# Editing a nanobody against a protein adenylyltransferase

The target is a protein adenylyltransferase, or possibly one domain of it. The site spans helical surface, a short stretch of strand and nearby loops, and mixes hydrophobic with charged side chains.

Target sequence: MNADILRERRDDILKVAARHKARNVRVFGSVARGEAGPRSDIDLVVRMEPDATLFDLIALERDLQEMLGQKVQVISEAGLKSWARDRILDEAVSF

The binder is a nanobody (VHH) of 113 residues.

Starting sequence: DVQLVESGGGLVQPGGSLRLSCAASESISSLFTLAWYRQGPGEQRELVAVIQAKGLTDYADSVKGRFTISRDNAKNMVYLLMSNLRPEDTAVYYCNRGTLEPWGQGTQVTVSS

Predicted complex (target, then binder):
């Protein structure tokens, strides 16, 4: 999966994210760096709405995995440990 | 890939307690989200409890106040402490890092008089 393929599905991804109270969806990790292989995980960072729960985050991850047909990890900005926060947010890109 | 192995299930009477364990094959300190799921006979697998790396937790309404998820990064363990168990808690319980395949074999919890 590369960033261009994610962009082709962008509207669908954002619709699923909004259904689960997530916004500001960005990709990080190997896809963002242009280093993704065919089996690379898709790593997404999101901003959850204030009333969202961790169940919303898990449901979003599940629905995106089903839609995209490959492993997806979704993390919230609020869930980032301090030592990883700058690294992940610096490489994260909109698509 | 991290392997997660569930244990600690068994037969208990209503009102009883059990602690389930989930052993990881490598450090869990870098895992952002860990969860317990359960699947009753003929039912879909359902999310029961979630814990983030920073310690925030959430629970299904059906288990709030009775179940406690915790993680011990030093021992590479995730736990589910179940109290005041009911017959409807009967299920195979699974530990996972989200909804990623493959799932483990799970651990059977049976609540019966």
């Amino acid at each position: 999966m590369n960033a261009d393929i994610l962009r082709e599905r962008r509207d669908d991804i954002l619709k699923v994210a909004a259904r689960h109270k997530a916004r500001n969806v960005r990709v990080f990790g190997s896809v963002a760096r242009g280093e993704a292989g065919p089996r690379s995980d898709i790593d997404l960072v999101v901003r959850m709405e204030p009333d969202a729960t961790l169940f919303d985050l898990i449901a979003l991850e599940r629905d995106l995995q089903e839609m995209l047909g490959q492993k997806v990890q979704v993390i919230s900005e609020a869930g980032l440990k301090s030592w990883a926060r700058d690294r992940i947010l610096d490489e994260a890109v909109s698509f | 890939d991290v392997q997660l192995v569930e244990s600690g299930g068994g037969l208990v009477q209503p009102g009883g307690s059990l602690r389930l364990s989930c052993a990881a094959s490598e450090s869990i300190s870098s895992l952002f989200t860990l969860a317990w799921y359960r699947q009753g006979p003929g039912e879909q697998r359902e999310l029961v409890a979630v814990i983030q790396a920073k310690g925030l937790t959430d629970y299904a309404d059906s288990v709030k106040g009775r179940f406690t998820i915790s993680r011990d990064n030093a021992k590479n363990m995730v736990y589910l402490l179940m109290s005041n168990l009911r017959p409807e808690d009967t299920a195979v319980y699974y530990c996972n890092r989200g909804t990623l395949e493959p799932w483990g074999q799970g651990t059977q919890v049976t609540v019966s008089s």

All structures and binding outcomes described here are computed predictions, not measurements. Residues are numbered sequentially along each chain, not by an antibody scheme.

In the starting model, binder framework and CDR2 residues cover target Leu54, Phe55 and Ile58, while CDR3 reaches target Glu61, Gln65 and Lys71. Each trial makes one edit to the parent sequence, meaning the best binder design so far.

## Trial 1: alanine in place of Lys54

With alanine in place of Lys54 in CDR2, the complex with the target is predicted to form more readily. The lysine hydrogen bonds to the backbone of target Ala78 and rests against Gly79. The alanine lies against target Gly79, Leu80 and Lys81, and its backbone hydrogen bonds to that of Gly79.

A small, neutral side chain may let the loop settle closer while removing a positive charge near target Lys81. Changes elsewhere may also contribute: binder Arg97 gains a salt bridge with target Asp41, and binder Phe32 and Leu56 reach target Phe28 and Ala78, respectively. The edit is carried forward.

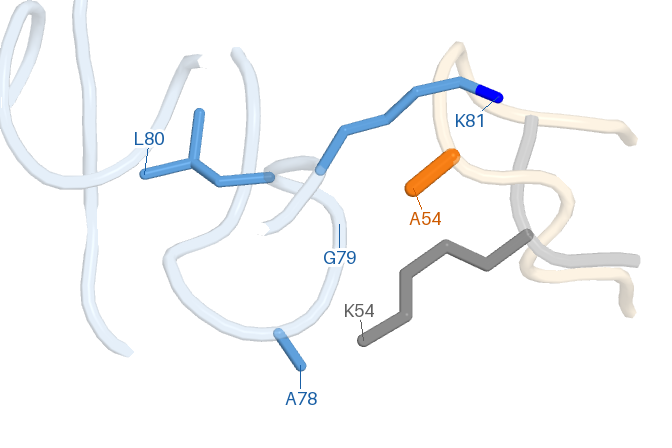
Alanine in place of binder Lys54, with the old side chain in gray, the new one in orange, and target Ala78, Gly79, Leu80 and Lys81 in blue. Dashes in these pictures mark polar contacts in a single prediction; some don't hold up in repeat predictions, and the text doesn't count them.

## Trial 2: serine in place of Asp58

Serine in place of Asp58 in CDR2 is expected to make the binder neither tighter nor looser than the parent sequence. The aspartate sits against target Thr53, Leu54 and Phe55 and hydrogen bonds to the Leu54 backbone. Serine gives up the Thr53 contact but keeps the rest, which suggests that the hydrogen bond matters more than the negative charge. The edit is not kept.

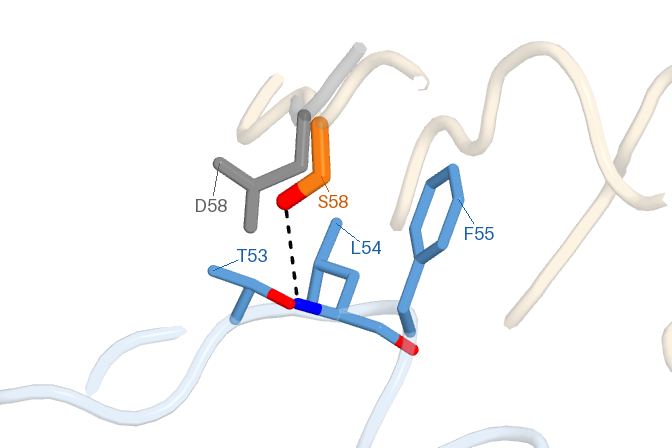
Serine in place of binder Asp58, beside target Thr53, Leu54 and Phe55.

## Trial 3: asparagine in place of Gln52

For asparagine in place of Gln52 in CDR2, the predicted binding outlook is neutral. Glutamine touches target Leu54, Leu57 and Ile75 and hydrogen bonds to the backbone of Val74. Asparagine, the same amide on a shorter arm, reaches only target Leu54.

Elsewhere, binder Leu31 picks up target Ile88, binder Phe32 leaves target Phe28 and Ile75, and binder Ala54 leaves target Lys81. These losses appear to be either cheap or offset. The parent sequence stays as it is.

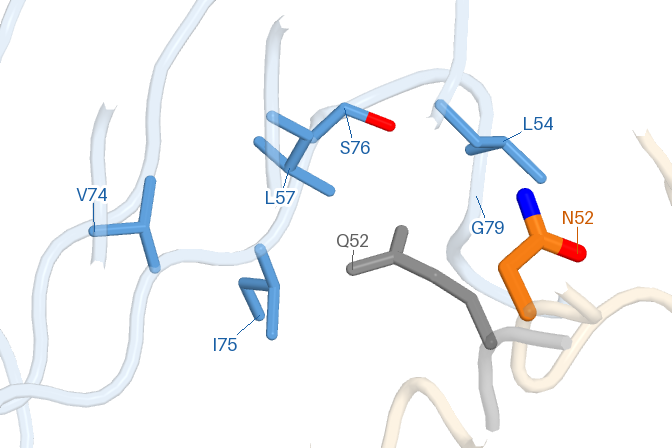
Asparagine in place of binder Gln52, with target Leu54, Leu57, Val74 and Ile75.

## Trial 4: leucine in place of Asp58

The variant with leucine in place of Asp58, modelled with the target, seems a far weaker binder. The aspartate hydrogen bonds to the backbone of target Leu54, between Thr53 and Phe55. The variant cannot be placed reliably on the target, so it has no contacts to compare.

Leucine might seem suited to such hydrophobic neighbours, but its side chain cannot hydrogen bond. It plausibly leaves a target backbone group without a partner, and its bulk may also fit poorly. The edit is dropped.

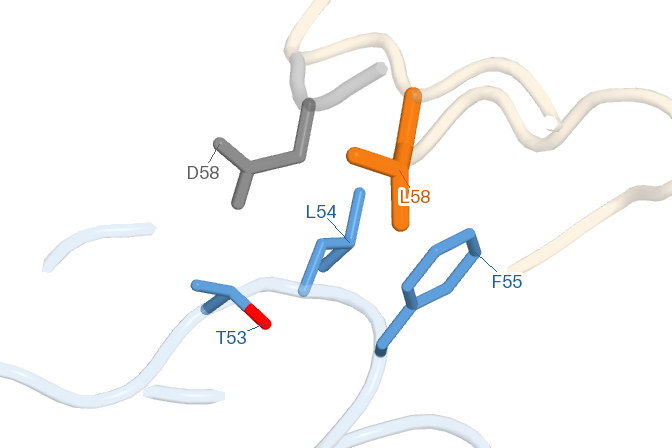
Leucine in place of binder Asp58, with target Thr53, Leu54 and Phe55.

## Trial 5: lysine in place of Leu100

With lysine in place of Leu100 in CDR3, the complex is predicted to form more readily. In the parent sequence, the leucine only leans on target Gln65. Lysine forms a salt bridge with target Glu61, lies along Lys71 and hydrogen bonds to the backbone of Val72.

Its flexible chain and charged tip probably suit polar groups that leucine cannot satisfy. Next door, binder Thr99 now sits against target Glu61, and its backbone hydrogen bonds to target Glu61 and Gln65. Lys100 joins Ala54 in the parent sequence.

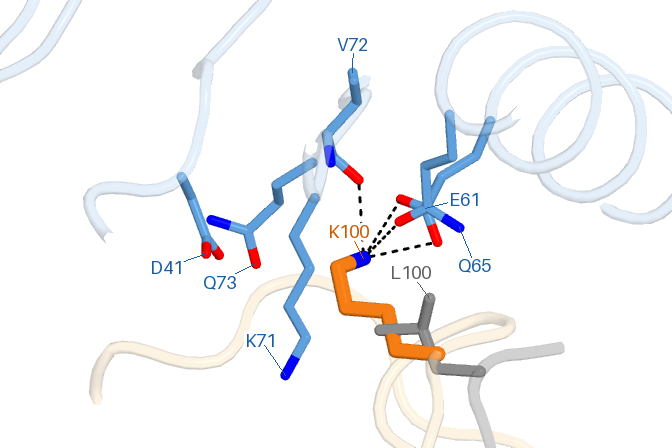
Lysine in place of binder Leu100, among target Glu61, Gln65, Lys71 and Val72.

## Trial 6: serine in place of Asp58

Serine in place of Asp58, now alongside binder Lys100, is expected to leave binding about as tight as in the parent sequence. Both side chains contact target Leu54 and Phe55 and hydrogen bond to the Leu54 backbone, so a hydroxyl again seems able to stand in for the carboxylate. Aspartate stays.

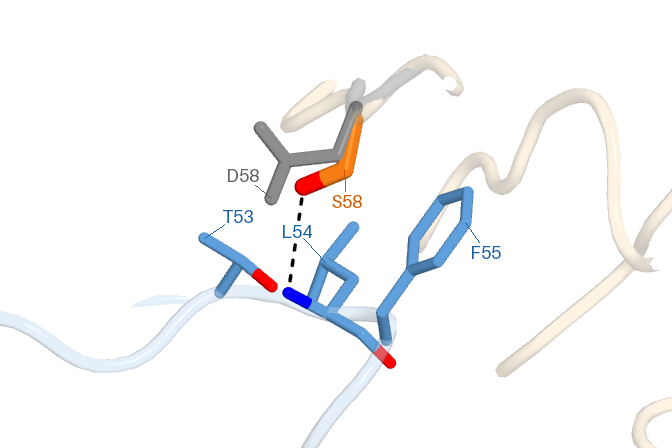
Serine in place of binder Asp58, shown with target Thr53, Leu54 and Phe55.

## Trial 7: glutamate in place of Phe32

For glutamate in place of Phe32 in CDR1, the computed binding outlook is neutral. The ring touches target Gln73, Ile75, Leu80 and Ile88, whereas glutamate touches only Ile75. Trading an aromatic ring for a charge would usually be costly in a tightly buried pocket, so this packing probably contributes little. The edit is not adopted.

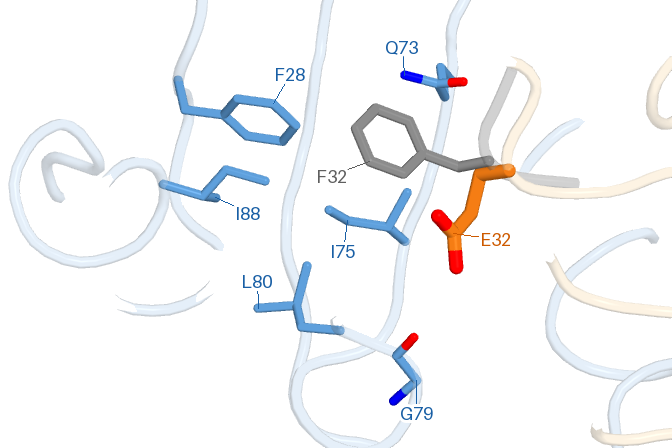
Glutamate in place of binder Phe32, with target Gln73, Ile75, Leu80 and Ile88.

## Trial 8: asparagine in place of Gln52

The variant with asparagine in place of Gln52, modelled from the current parent sequence, seems a stronger binder. Here glutamine touches target Leu54 and hydrogen bonds to Ser76, while asparagine keeps only the Leu54 contact. Binder Ala54 loses its backbone hydrogen bond with target Gly79, and binder Arg97 is no longer close to the like charge of target Lys71.

Relief of that repulsion may help, but the local contacts do not explain the gain. The same edit is neutral in trial 3, before binder Lys100 is present, so its value appears to depend on context. Asn52 is carried forward.

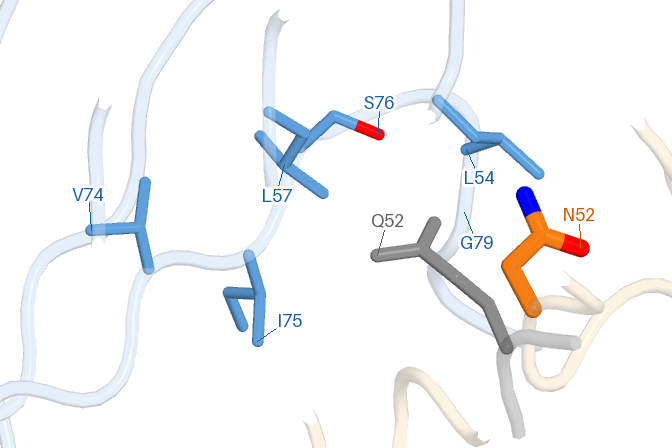
Asparagine in place of binder Gln52, with target Leu54, Val74, Ser76 and Gly79.

## Trial 9: asparagine in place of Phe32

With asparagine in place of Phe32, the complex is predicted to form about as readily as before. The ring now rests only on target Gln73, and asparagine touches target Ile75 instead. As with glutamate, a polar replacement is tolerated, suggesting that this CDR1 position is not an anchor. Phenylalanine stays.

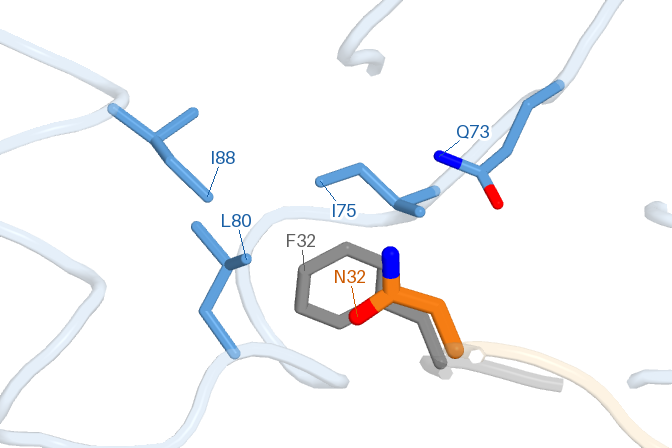
Asparagine in place of binder Phe32, with target Gln73, Ile75, Leu80 and Ile88.

## Trial 10: serine in place of Asp58

Serine in place of Asp58, with binder Asn52 now present, is expected to make the binder neither tighter nor looser. Contact with target Thr53 goes, while those with Leu54 and Phe55 persist, as does the hydrogen bond to the Leu54 backbone. That preserved bond is again the likely reason. The parent sequence is unchanged.

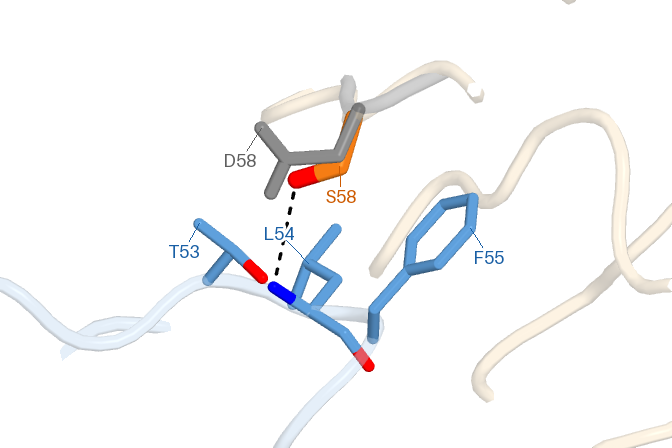
Serine in place of binder Asp58, next to target Thr53, Leu54 and Phe55.

## Trial 11: serine in place of Thr99

For serine in place of Thr99 in CDR3, the predicted binding outlook is neutral. Threonine lies against target Ile58, Glu61 and Arg62, and its backbone hydrogen bonds to Glu61 and Gln65. Serine, which lacks the methyl group, retains only the bond to target Gln65. The other contacts appear dispensable, but the edit brings no advantage and is not kept.

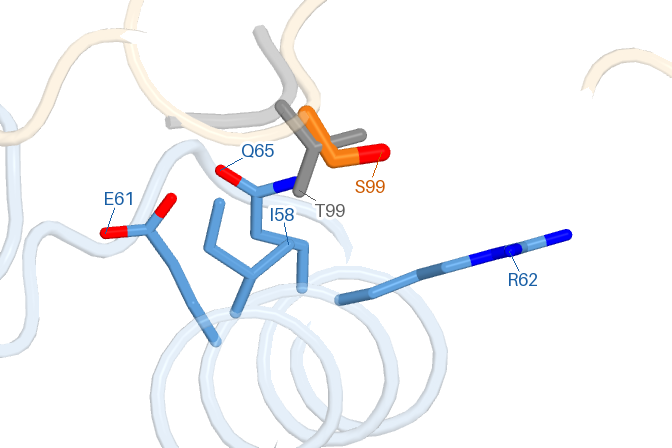
Serine in place of binder Thr99, with target Ile58, Glu61, Arg62 and Gln65.

## Trial 12: tyrosine in place of Lys100

The variant with tyrosine in place of Lys100, modelled in the complex, seems a weaker binder. Lysine pairs with target Glu61 and hydrogen bonds to the Val72 backbone. Tyrosine spreads over target Glu61, Gln65, Lys71 and Val72 and hydrogen bonds to the backbones of Val72 and Gln73, but cannot form the salt bridge.

Binder Arg97 also loses its salt bridge with target Asp41, and binder Thr99 loses its contact with target Ile58 and its bond to Gln65. Since leucine also fares worse than lysine here, charge pairing probably counts for more than broad contact. Lysine stays.

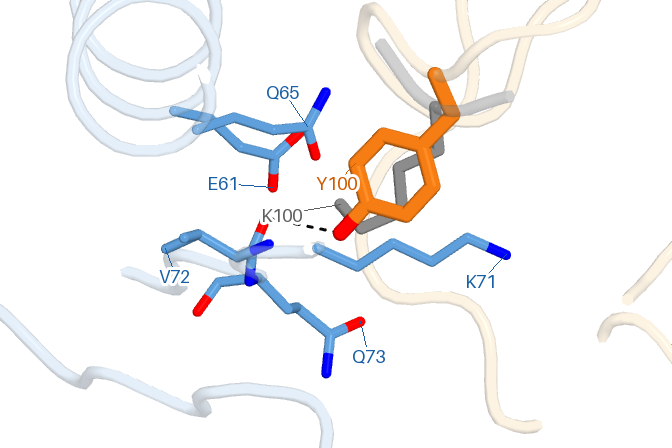
Tyrosine in place of binder Lys100, among target Glu61, Gln65, Lys71, Val72 and Gln73.

## Trial 13: leucine in place of Thr33

With leucine in place of Thr33 in CDR1, the complex is predicted to form about as readily as with the parent sequence. Threonine only grazes target Leu57, Ile58 and Val74, whereas leucine settles against Leu57 and Ile58. The contacts do not explain why this added hydrophobic packing brings no gain. The edit is not kept.

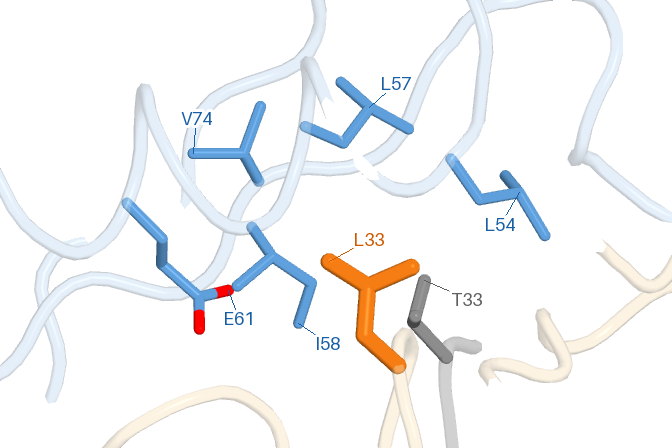
Leucine in place of binder Thr33, with target Leu57, Ile58 and Val74.

## Trial 14: asparagine in place of Asp58

Asparagine in place of Asp58 is expected to leave the binder about as tight as the parent sequence. It has nearly the shape of aspartate without the charge, and keeps the contacts with target Thr53, Leu54 and Phe55 and the bond to the Leu54 backbone. Together with serine and leucine, it points to a need for a compact hydrogen-bonding side chain. Aspartate is retained.

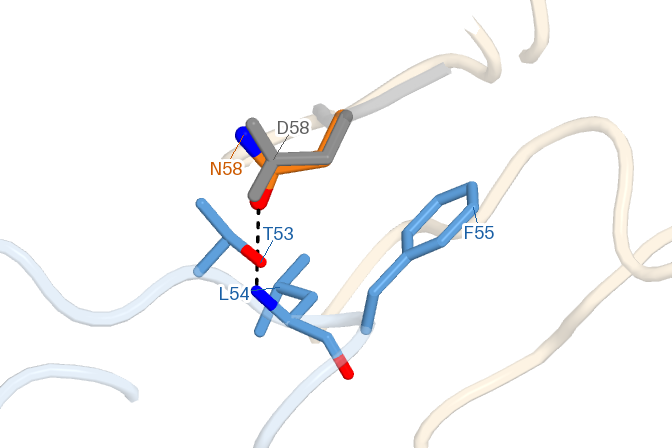
Asparagine in place of binder Asp58, beside target Thr53, Leu54 and Phe55.

## Trial 15: asparagine in place of Ala53

For asparagine in place of Ala53 in CDR2, the computed binding outlook is negative. Alanine makes only glancing contact with target Gly79 and Lys81, and asparagine merely brushes those residues and Ile75. These contacts do not account for the loss, though a larger polar side chain might disturb the loop's shape. The edit is dropped.

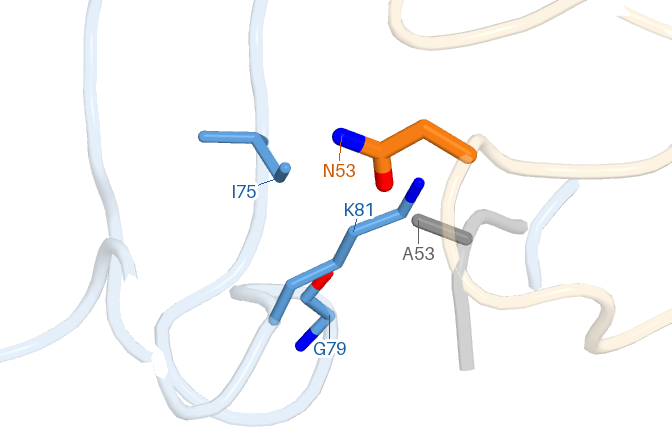
Asparagine in place of binder Ala53, with target Ile75, Gly79 and Lys81.

## Trial 16: threonine in place of Leu56

The variant with threonine in place of Leu56 in CDR2, modelled with the target, seems no different as a binder. Either side chain only skims target Leu54, which suggests a peripheral position. Binder Ala54 regains its backbone hydrogen bond with target Gly79, without evident benefit. Leucine stays.

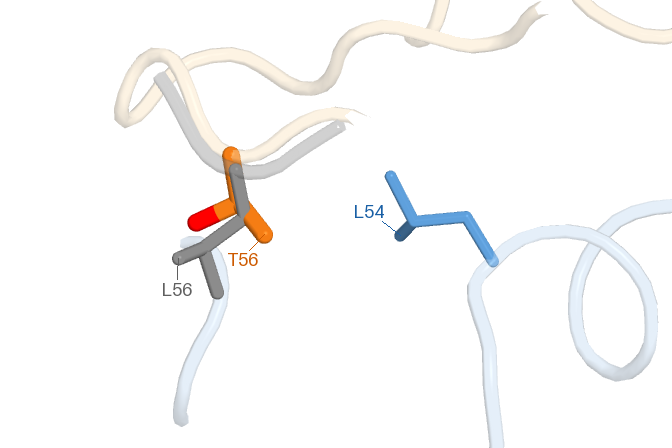
Threonine in place of binder Leu56, near target Leu54.

## The final design and what the target favors

The best design has alanine in place of Lys54, lysine in place of Leu100 and asparagine in place of Gln52. It is predicted to bind far better than the starting sequence, and its interface is modelled with confidence.

Final sequence: DVQLVESGGGLVQPGGSLRLSCAASESISSLFTLAWYRQGPGEQRELVAVINAAGLTDYADSVKGRFTISRDNAKNMVYLLMSNLRPEDTAVYYCNRGTKEPWGQGTQVTVSS

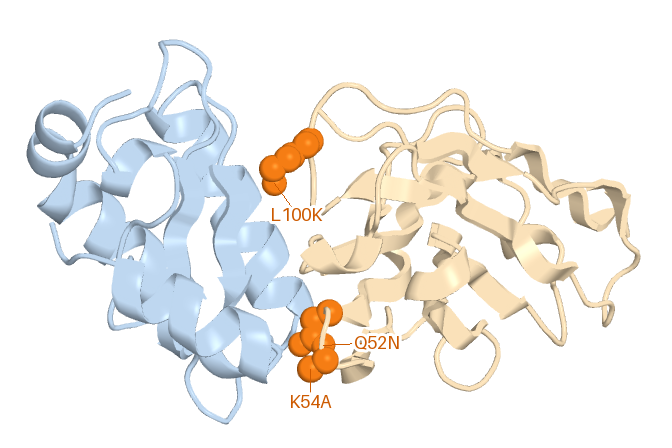
The whole final complex, with the target in pale blue, the binder in pale orange and the side chains that differ from the start as orange spheres.

The favored models cover the target's hydrophobic patch of Leu54, Phe55 and Ile58 with binder Leu47, Val50 and Ala60. They also pair binder Asp1 with target Lys71 and binder Arg97 with target Asp41. None of these binder positions is edited, so their importance is inferred from contacts alone.

At binder position 58, the predictions favor a compact polar side chain that hydrogen bonds to the backbone of target Leu54, whether aspartate, serine or asparagine. At binder position 100 they favor lysine, which reaches target Glu61 and the Val72 backbone. In CDR2 they favor short side chains: alanine at 53 and 54, near target Gly79, and asparagine at 52 once binder Lys100 is present. Binder positions 32, 33, 56 and 99 tolerate the replacements tried but gain nothing from them.

The predictions disfavor leucine at binder position 58 most strongly. They also argue against leucine or tyrosine at 100, lysine at 54 and asparagine at 53. On this surface, they appear to reward well-placed hydrogen bonds and charges more than added packing.